The target is a GAF domain-containing protein from Sphingomonas. The site is mostly loop, with a stretch near the N-terminus that mixes hydrophobic and basic side chains. The binder is a 68-residue minibinder with two helices.

Target sequence: MGPKLKPIFHALAPLLRGEKQRQAAVDKHRDAIGKRSPALQAIVDEVAALFGTVSGVVTLIDRQTQHILACHGPELTSGPRDISFCGHTIANPKDIMCVFDAANDPRFAGNPLVLGSPNIRFYVGMPMLSPEGEALGALCAIDSHPRMKLLPEQSKRLRELALQAAEILAIERRQD

Starting binder: MKSKSERKQLKKLRKNFFIQMENLEDLARMMFEEDDDLDEEERELIKSHARKTFSYLIRLRREMRELE

Here is the predicted structure of the unmutated complex.
Amino acid sequence: MGPKLKPIFHALAPLLRGEKQRQAAVDKHRDAIGKRSPALQAIVDEVAALFGTVSGVVTLIDRQTQHILACHGPELTSGPRDISFCGHTIANPKDIMCVFDAANDPRFAGNPLVLGSPNIRFYVGMPMLSPEGEALGALCAIDSHPRMKLLPEQSKRLRELALQAAEILAIERRQD
Amino acid sequence: MKSKSERKQLKKLRKNFFIQMENLEDLARMMFEEDDDLDEEERELIKSHARKTFSYLIRLRREMRELE
């Protein structure tokens, strides 16, 4: 009898207290879905350069769906919130989430985005907050190659860019 | 009689199991300690996450038993 295949597990993106209020804030930004904001594109281009990653992304985290609002690099499409990395990031709205190698992280090792395309290994993301203080989604950098460290200058700039992205979202949601 | 590889896998499974247990505990608190504040959509979302988390725990426990 040959060796048994070893299953690999991951964790669902957590659901937190206050989801009703968070979703109400997200609903105010639904027009951003499908809108190819040049200002957000500039943000994702810069975050990809900041970390030297293949991708930079701005996401909006709906009840069940991760929407891609802007993307540098290979085109990414919307997908389930429960397998998303940004779904984990928004659970700690004031903190950067950094995963140096997702294949070795018990939250992500069995995740479909790690086992298949885009084969995520490195993820770093910072939540974007609504004017009301609710986490809408995240600004993140993603790569198929792991990293060993996060520099303080990178963390500082990521926070600044996430604030800028949040401001762009607030300005652009006012259609009148 | 467990190999080094199997002991390493068991350690990984245990870490994931604790993560899932913490997630399920949080969902339970939301449902049962704050039920009066939940609307129907919110309750269904919590139930959906709980069902998926519980299914994962069952699979995890089965795999852990094979290695323990």

All structures and binding changes here are computed, and none is confirmed by measurement. Each step edits the parent, the best design so far, and is compared with it.

## Step 1: M30Q

Assume M30Q is introduced. Is binding expected to drop?

Prediction: Yes, it drops. The binder's Met30, on helix 1, lies against target Leu15 and Leu16. With glutamine, the model finds no reliable bound arrangement. A polar amide probably suits these leucines poorly, and Met30 stays.

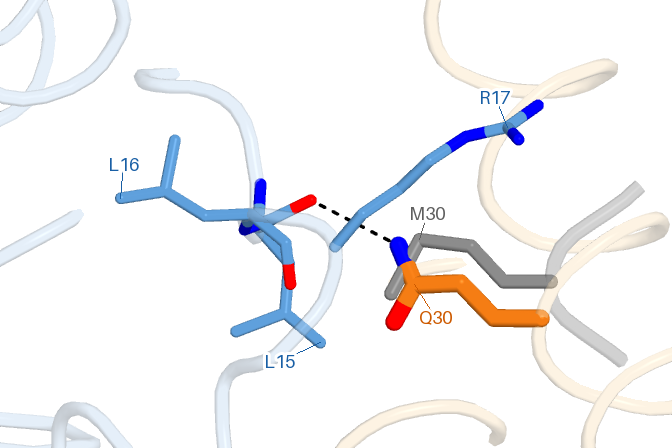
M30Q beside target Leu15, Leu16 and Arg17, with the old side chain gray, the new one orange and target residues blue. These views use one predicted model apiece and draw its polar contacts as dashes; a bond that most other predictions lack is treated as absent in the text.

## Step 2: L27K

Is the effect of L27K on affinity positive, negative or null?

Prediction: Negative. The binder's Leu27, a turn earlier on helix 1, touches target Leu15. The lysine variant cannot be placed with confidence, plausibly because it brings a charge to a hydrophobic contact. The parent stands.

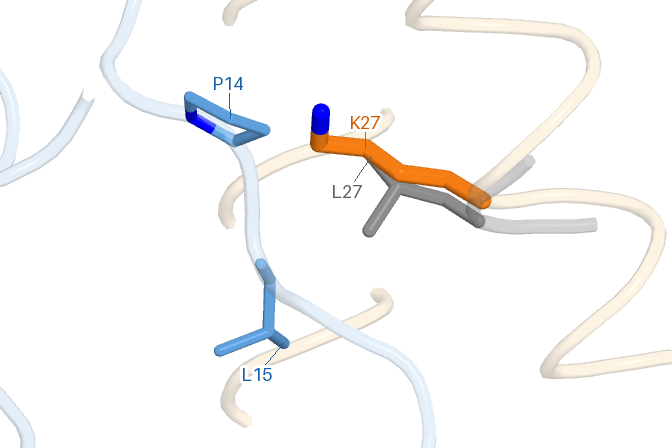
L27K with target Pro14 and Leu15.

## Step 3: E41L and R59F

Do E41L and R59F together make a better binder?

Prediction: No, it is about the same. On helix 2, Leu41 rests against target Arg63, which Glu41 only grazes, and Phe59 meets target Phe9 as Arg59 does. The binder shifts, gaining links to target Lys20 while its Asn16 and Ile19 leave target Pro106. Gains and losses may cancel, and neither edit is kept.

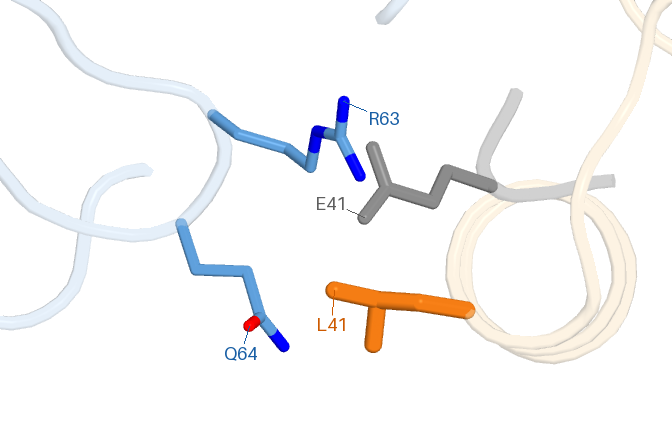
E41L with target Arg63 and Gln64.

## Step 4: K52L

Does K52L improve binding, or is it a liability?

Prediction: It is a liability. The binder's Lys52, on helix 2, lays its carbon chain against target Leu12 and forms a salt bridge with target Asp82. Leucine cannot make that charge pair, which may explain why no dependable complex emerges. Lys52 remains.

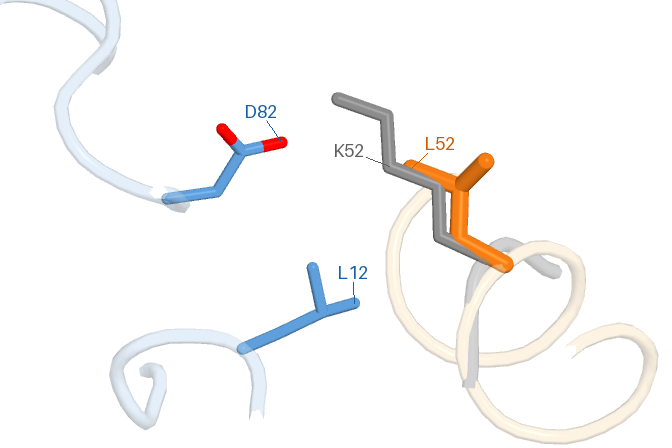
K52L with target Leu12 and Asp82.

## Step 5: E42K

How does E42K rate for affinity: positive, negative or null?

Prediction: Negative, most likely. The binder's Glu42, on helix 2, leans on target Lys20 and hydrogen-bonds to its backbone. With lysine, the binder's placement is uncertain. Repulsion from target Lys20 and nearby Arg63 is a reasonable explanation, and the edit is dropped.

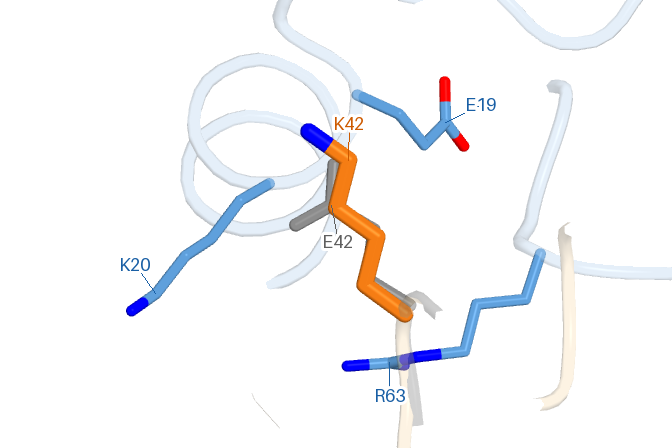
E42K with target Glu19, Lys20 and Arg63.

## Step 6: M30I and E63A

Would M30I with E63A strengthen the binder's grip?

Prediction: Yes, it strengthens binding. Ile30 keeps methionine's contacts with target Leu15 and Leu16 and adds Arg17. On helix 2, Glu63 lies against target Pro7 and Phe9, whereas Ala63 just brushes Pro7.

The binder's Asp26, Arg29 and Glu34 gain contacts with target Leu16, Arg17 and Gly18, respectively, while its Glu42 loses a backbone hydrogen bond to target Lys20. Helix 1 may fit more snugly, or removing an acid from a hydrophobic patch may help. The edits cannot be credited separately, and both enter the new parent.

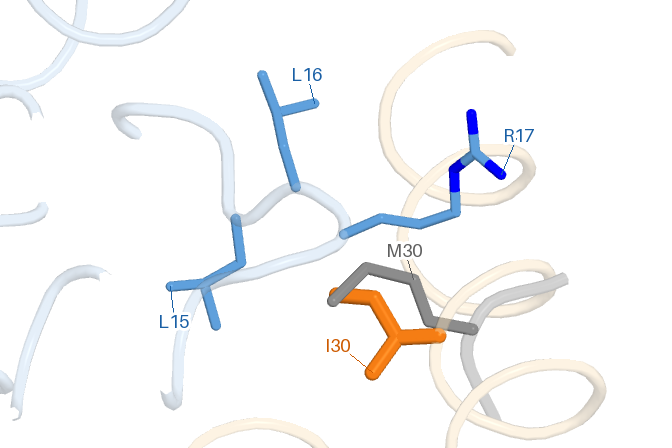
M30I with target Leu15, Leu16 and Arg17.

## Step 7: L27K and D36E

Assume L27K and D36E are introduced. Is binding expected to drop?

Prediction: Yes, sharply. The binder's Leu27 sits against target Leu15, while its Asp36, also on helix 1, has no lasting target contact. The variant has no convincing bound position. Step 2 makes lysine the likelier cause, though this pair cannot settle that. Both edits are discarded.

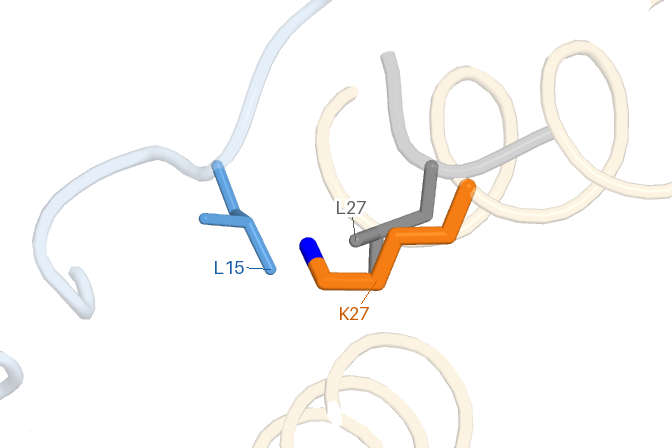
L27K, from the paired edit, with target Leu15.

## Step 8: L27K

Is the effect of L27K alone on this parent's affinity positive, negative or null?

Prediction: Strongly negative. Replacing the leucine that meets target Leu15 again leaves the complex unresolved. Lysine is therefore enough to cause a large predicted loss without D36E. Leu27 stays.

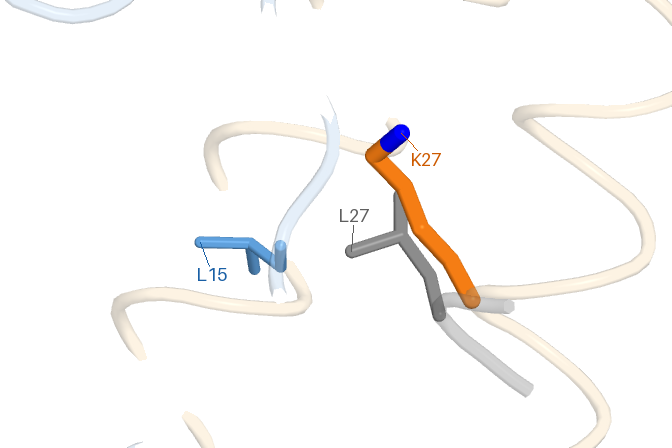
L27K alone with target Leu15.

## Step 9: Y56I

Does Y56I make a better binder?

Prediction: Yes, it does. The binder's Tyr56, on helix 2, touches and hydrogen-bonds to target His10. Isoleucine gives that up and contacts target Leu12 instead.

The binder's Asn23 and His49 gain hydrogen bonds to the backbones of target Leu12 and Ala13, respectively, although its Leu45 loses target Gln64. A compact hydrophobic side chain may let the loop settle closer to the helices. Y56I joins the parent.

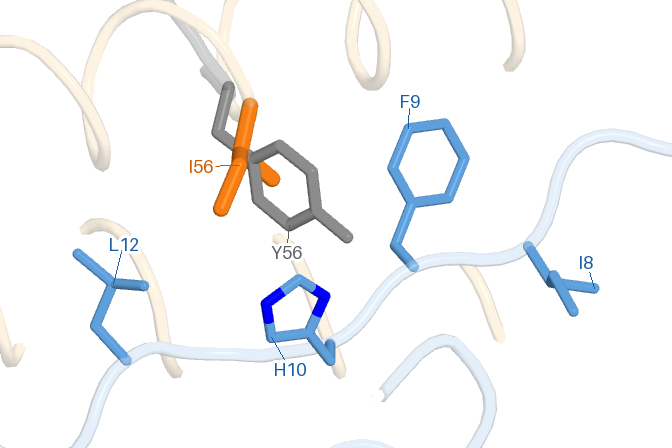
Y56I with target Ile8, Phe9, His10 and Leu12.

## Step 10: L27K

With Ile56 in place, does L27K improve binding, or is it a liability?

Prediction: It is a severe liability. The binder's Leu27 still meets target Leu15, and lysine again yields no trustworthy complex. The new hydrogen bonds apparently cannot compensate, and the parent is unchanged.

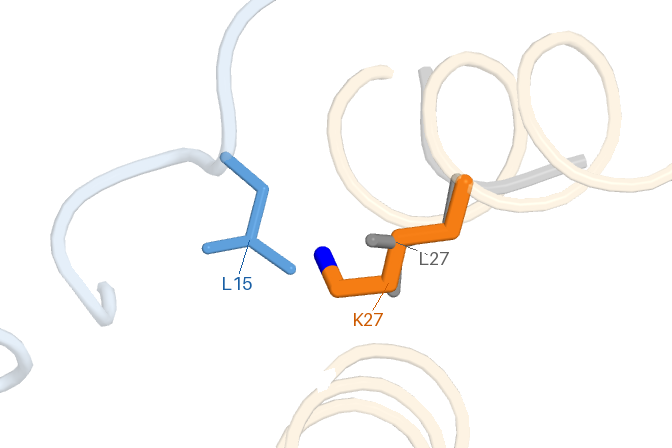
L27K in the Ile56 design, with target Leu15.

## Step 11: K2L

How does K2L rate for affinity: positive, negative or null?

Prediction: Null, most likely. Position 2 lies in the binder's N-terminal loop, where neither lysine nor leucine keeps in contact with the target. The added hydrophobic surface seems to have no partner, and the edit is not kept.

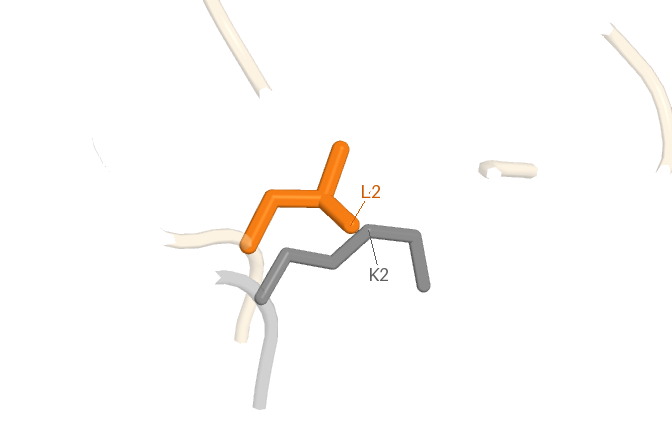
K2L, with no target residue close enough to draw.

## Step 12: L45I and K52M

Would L45I with K52M strengthen the binder's grip?

Prediction: No, it weakens the grip greatly. On helix 2, Ile45 retains leucine's contacts with target Leu15 and Arg63 and adds Gln64. Met52 still reaches target Leu12 but has no salt bridge to Asp82.

The binder's Asn23 also loses its hydrogen bond, and its Asp26 and Ile30 leave target Leu16. The missing charge pair fits step 4, but Ile45 may share the blame. Neither edit is carried forward.

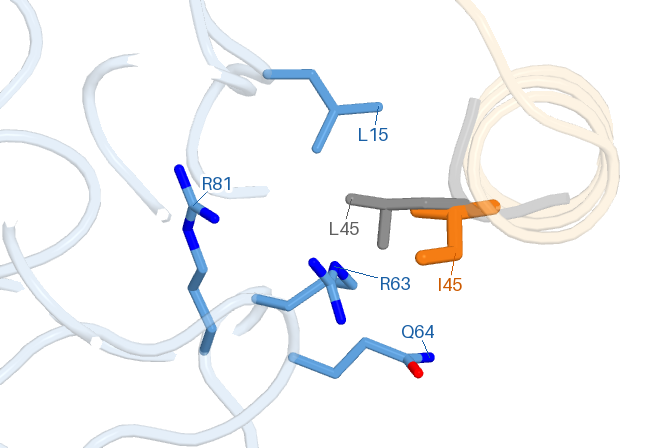
L45I with target Leu15, Arg63, Gln64 and Arg81.

## Step 13: E42W

Assume E42W is introduced. Is binding expected to drop?

Prediction: No, it stays about level. In this parent, Glu42 touches target Lys20 and pairs with target Arg63. Tryptophan instead spreads over target Glu19, Gln23 and Arg63. The binder's Leu45 regains target Gln64, while its Asp26 loses target Leu16.

The broad ring may make up for the salt bridge. Read with step 5, this suggests that the position can do without an acid but dislikes a positive charge. Glu42 stays.

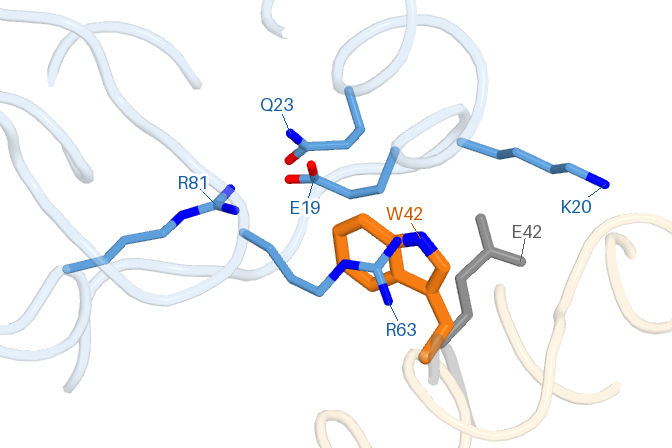
E42W with target Glu19, Lys20, Gln23, Arg63 and Arg81.

## Step 14: D26S and I56R

Is the effect of D26S with I56R on affinity positive, negative or null?

Prediction: Strongly negative. On helix 1, Ser26 exchanges aspartate's contact with target Leu16 for a hydrogen bond to the backbone of target Leu15. Arg56 gives up isoleucine's contact with target Leu12 and hydrogen-bonds to target His10, as tyrosine does in earlier designs. The binder's Gln20 gains target Ala11.

The new hydrogen bonds may be poor compensation for the lost packing, though neither edit is tested alone. The parent stands.

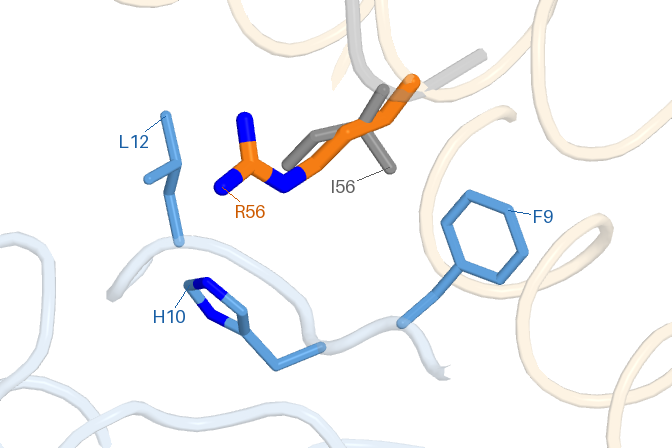
I56R with target Phe9, His10 and Leu12.

## Step 15: E34Q and I56L

Do E34Q and I56L together make a better binder?

Prediction: No, a worse one. Glu34, on helix 1, lies against target Arg17, whereas Gln34 only skims target Gly18. Leu56 makes glancing contact with target Phe9, His10 and Leu12, in place of isoleucine's firmer contact with Leu12. The binder's Glu42 also loses its salt bridge to target Arg63.

The cause could be the lost charge near Arg17, leucine's different branching, or both. Neither edit is kept.

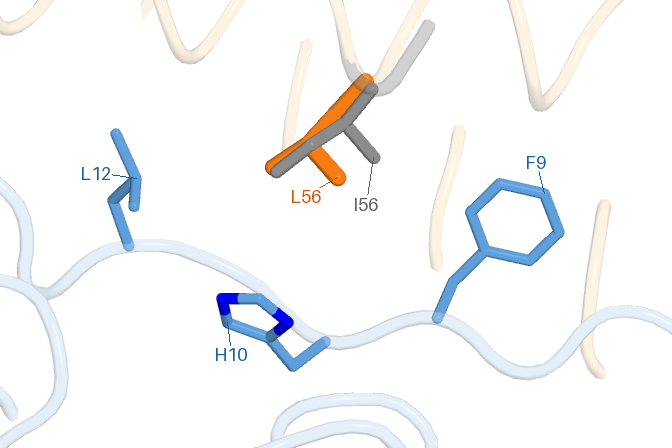
I56L with target Phe9, His10 and Leu12.

## Step 16: L60V

Does L60V improve binding, or is it a liability?

Prediction: It improves binding. Leucine and valine at this helix 2 position both contact target Phe9, but with valine the binder's Ile56 reaches that ring too. The shorter side chain may give Phe9 room to nestle between them. L60V is kept.

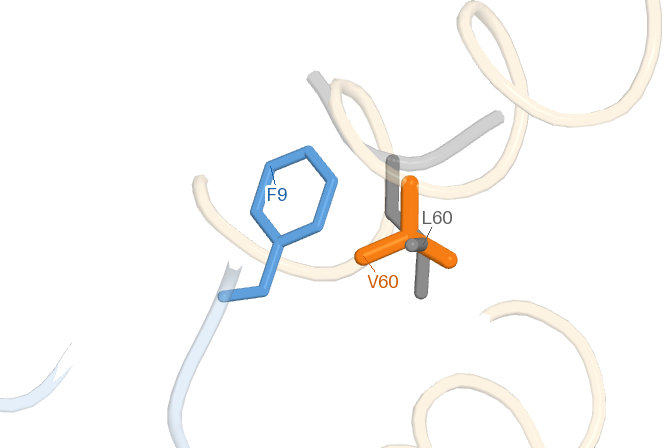
L60V with target Phe9.

## The resulting design

The best design carries M30I, Y56I, L60V and E63A. It is predicted to bind far better than the start, with a confidently modelled interface.

Final binder: MKSKSERKQLKKLRKNFFIQMENLEDLARIMFEEDDDLDEEERELIKSHARKTFSILIRVRRAMRELE

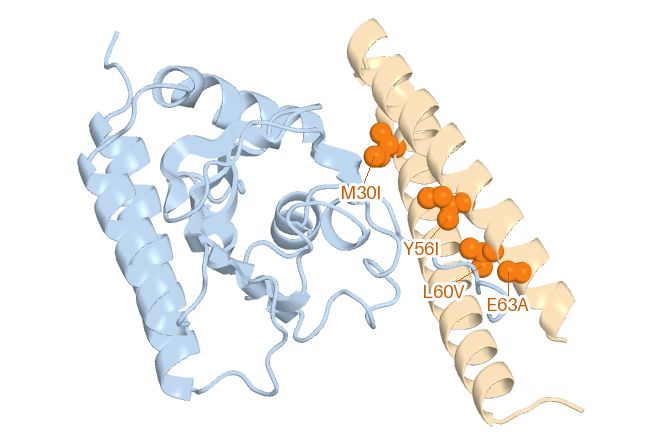
The whole final complex, with the target pale blue, the binder pale orange and the side chains that differ from the start as orange spheres.

## What does this target want from a binder?

The predictions favor hydrophobic side chains along the target's N-terminal loop. Binder Leu27 and Ile30 cover target Leu15, with Ile30 also reaching Leu16 and Arg17. Around target Phe9, they favor compact Ile56 and Val60, with Ala63 alongside, although Ala63 and Ile30 are tested only as a pair.

Polar contacts frame this core in the model. Binder Lys52 pairs with target Asp82, binder Glu33 and Glu34 with target Arg17, and binder Glu41 and Glu42 with target Arg63. Binder Asn16, Gln20, Asn23 and His49 hydrogen-bond to the loop's backbone, though none is edited directly.

The predictions argue against lysine at binder positions 27 and 42, glutamine at 30, and trading Lys52 for a neutral hydrophobic residue. Arginine and leucine at 56 are suspect, but each is seen only alongside another edit.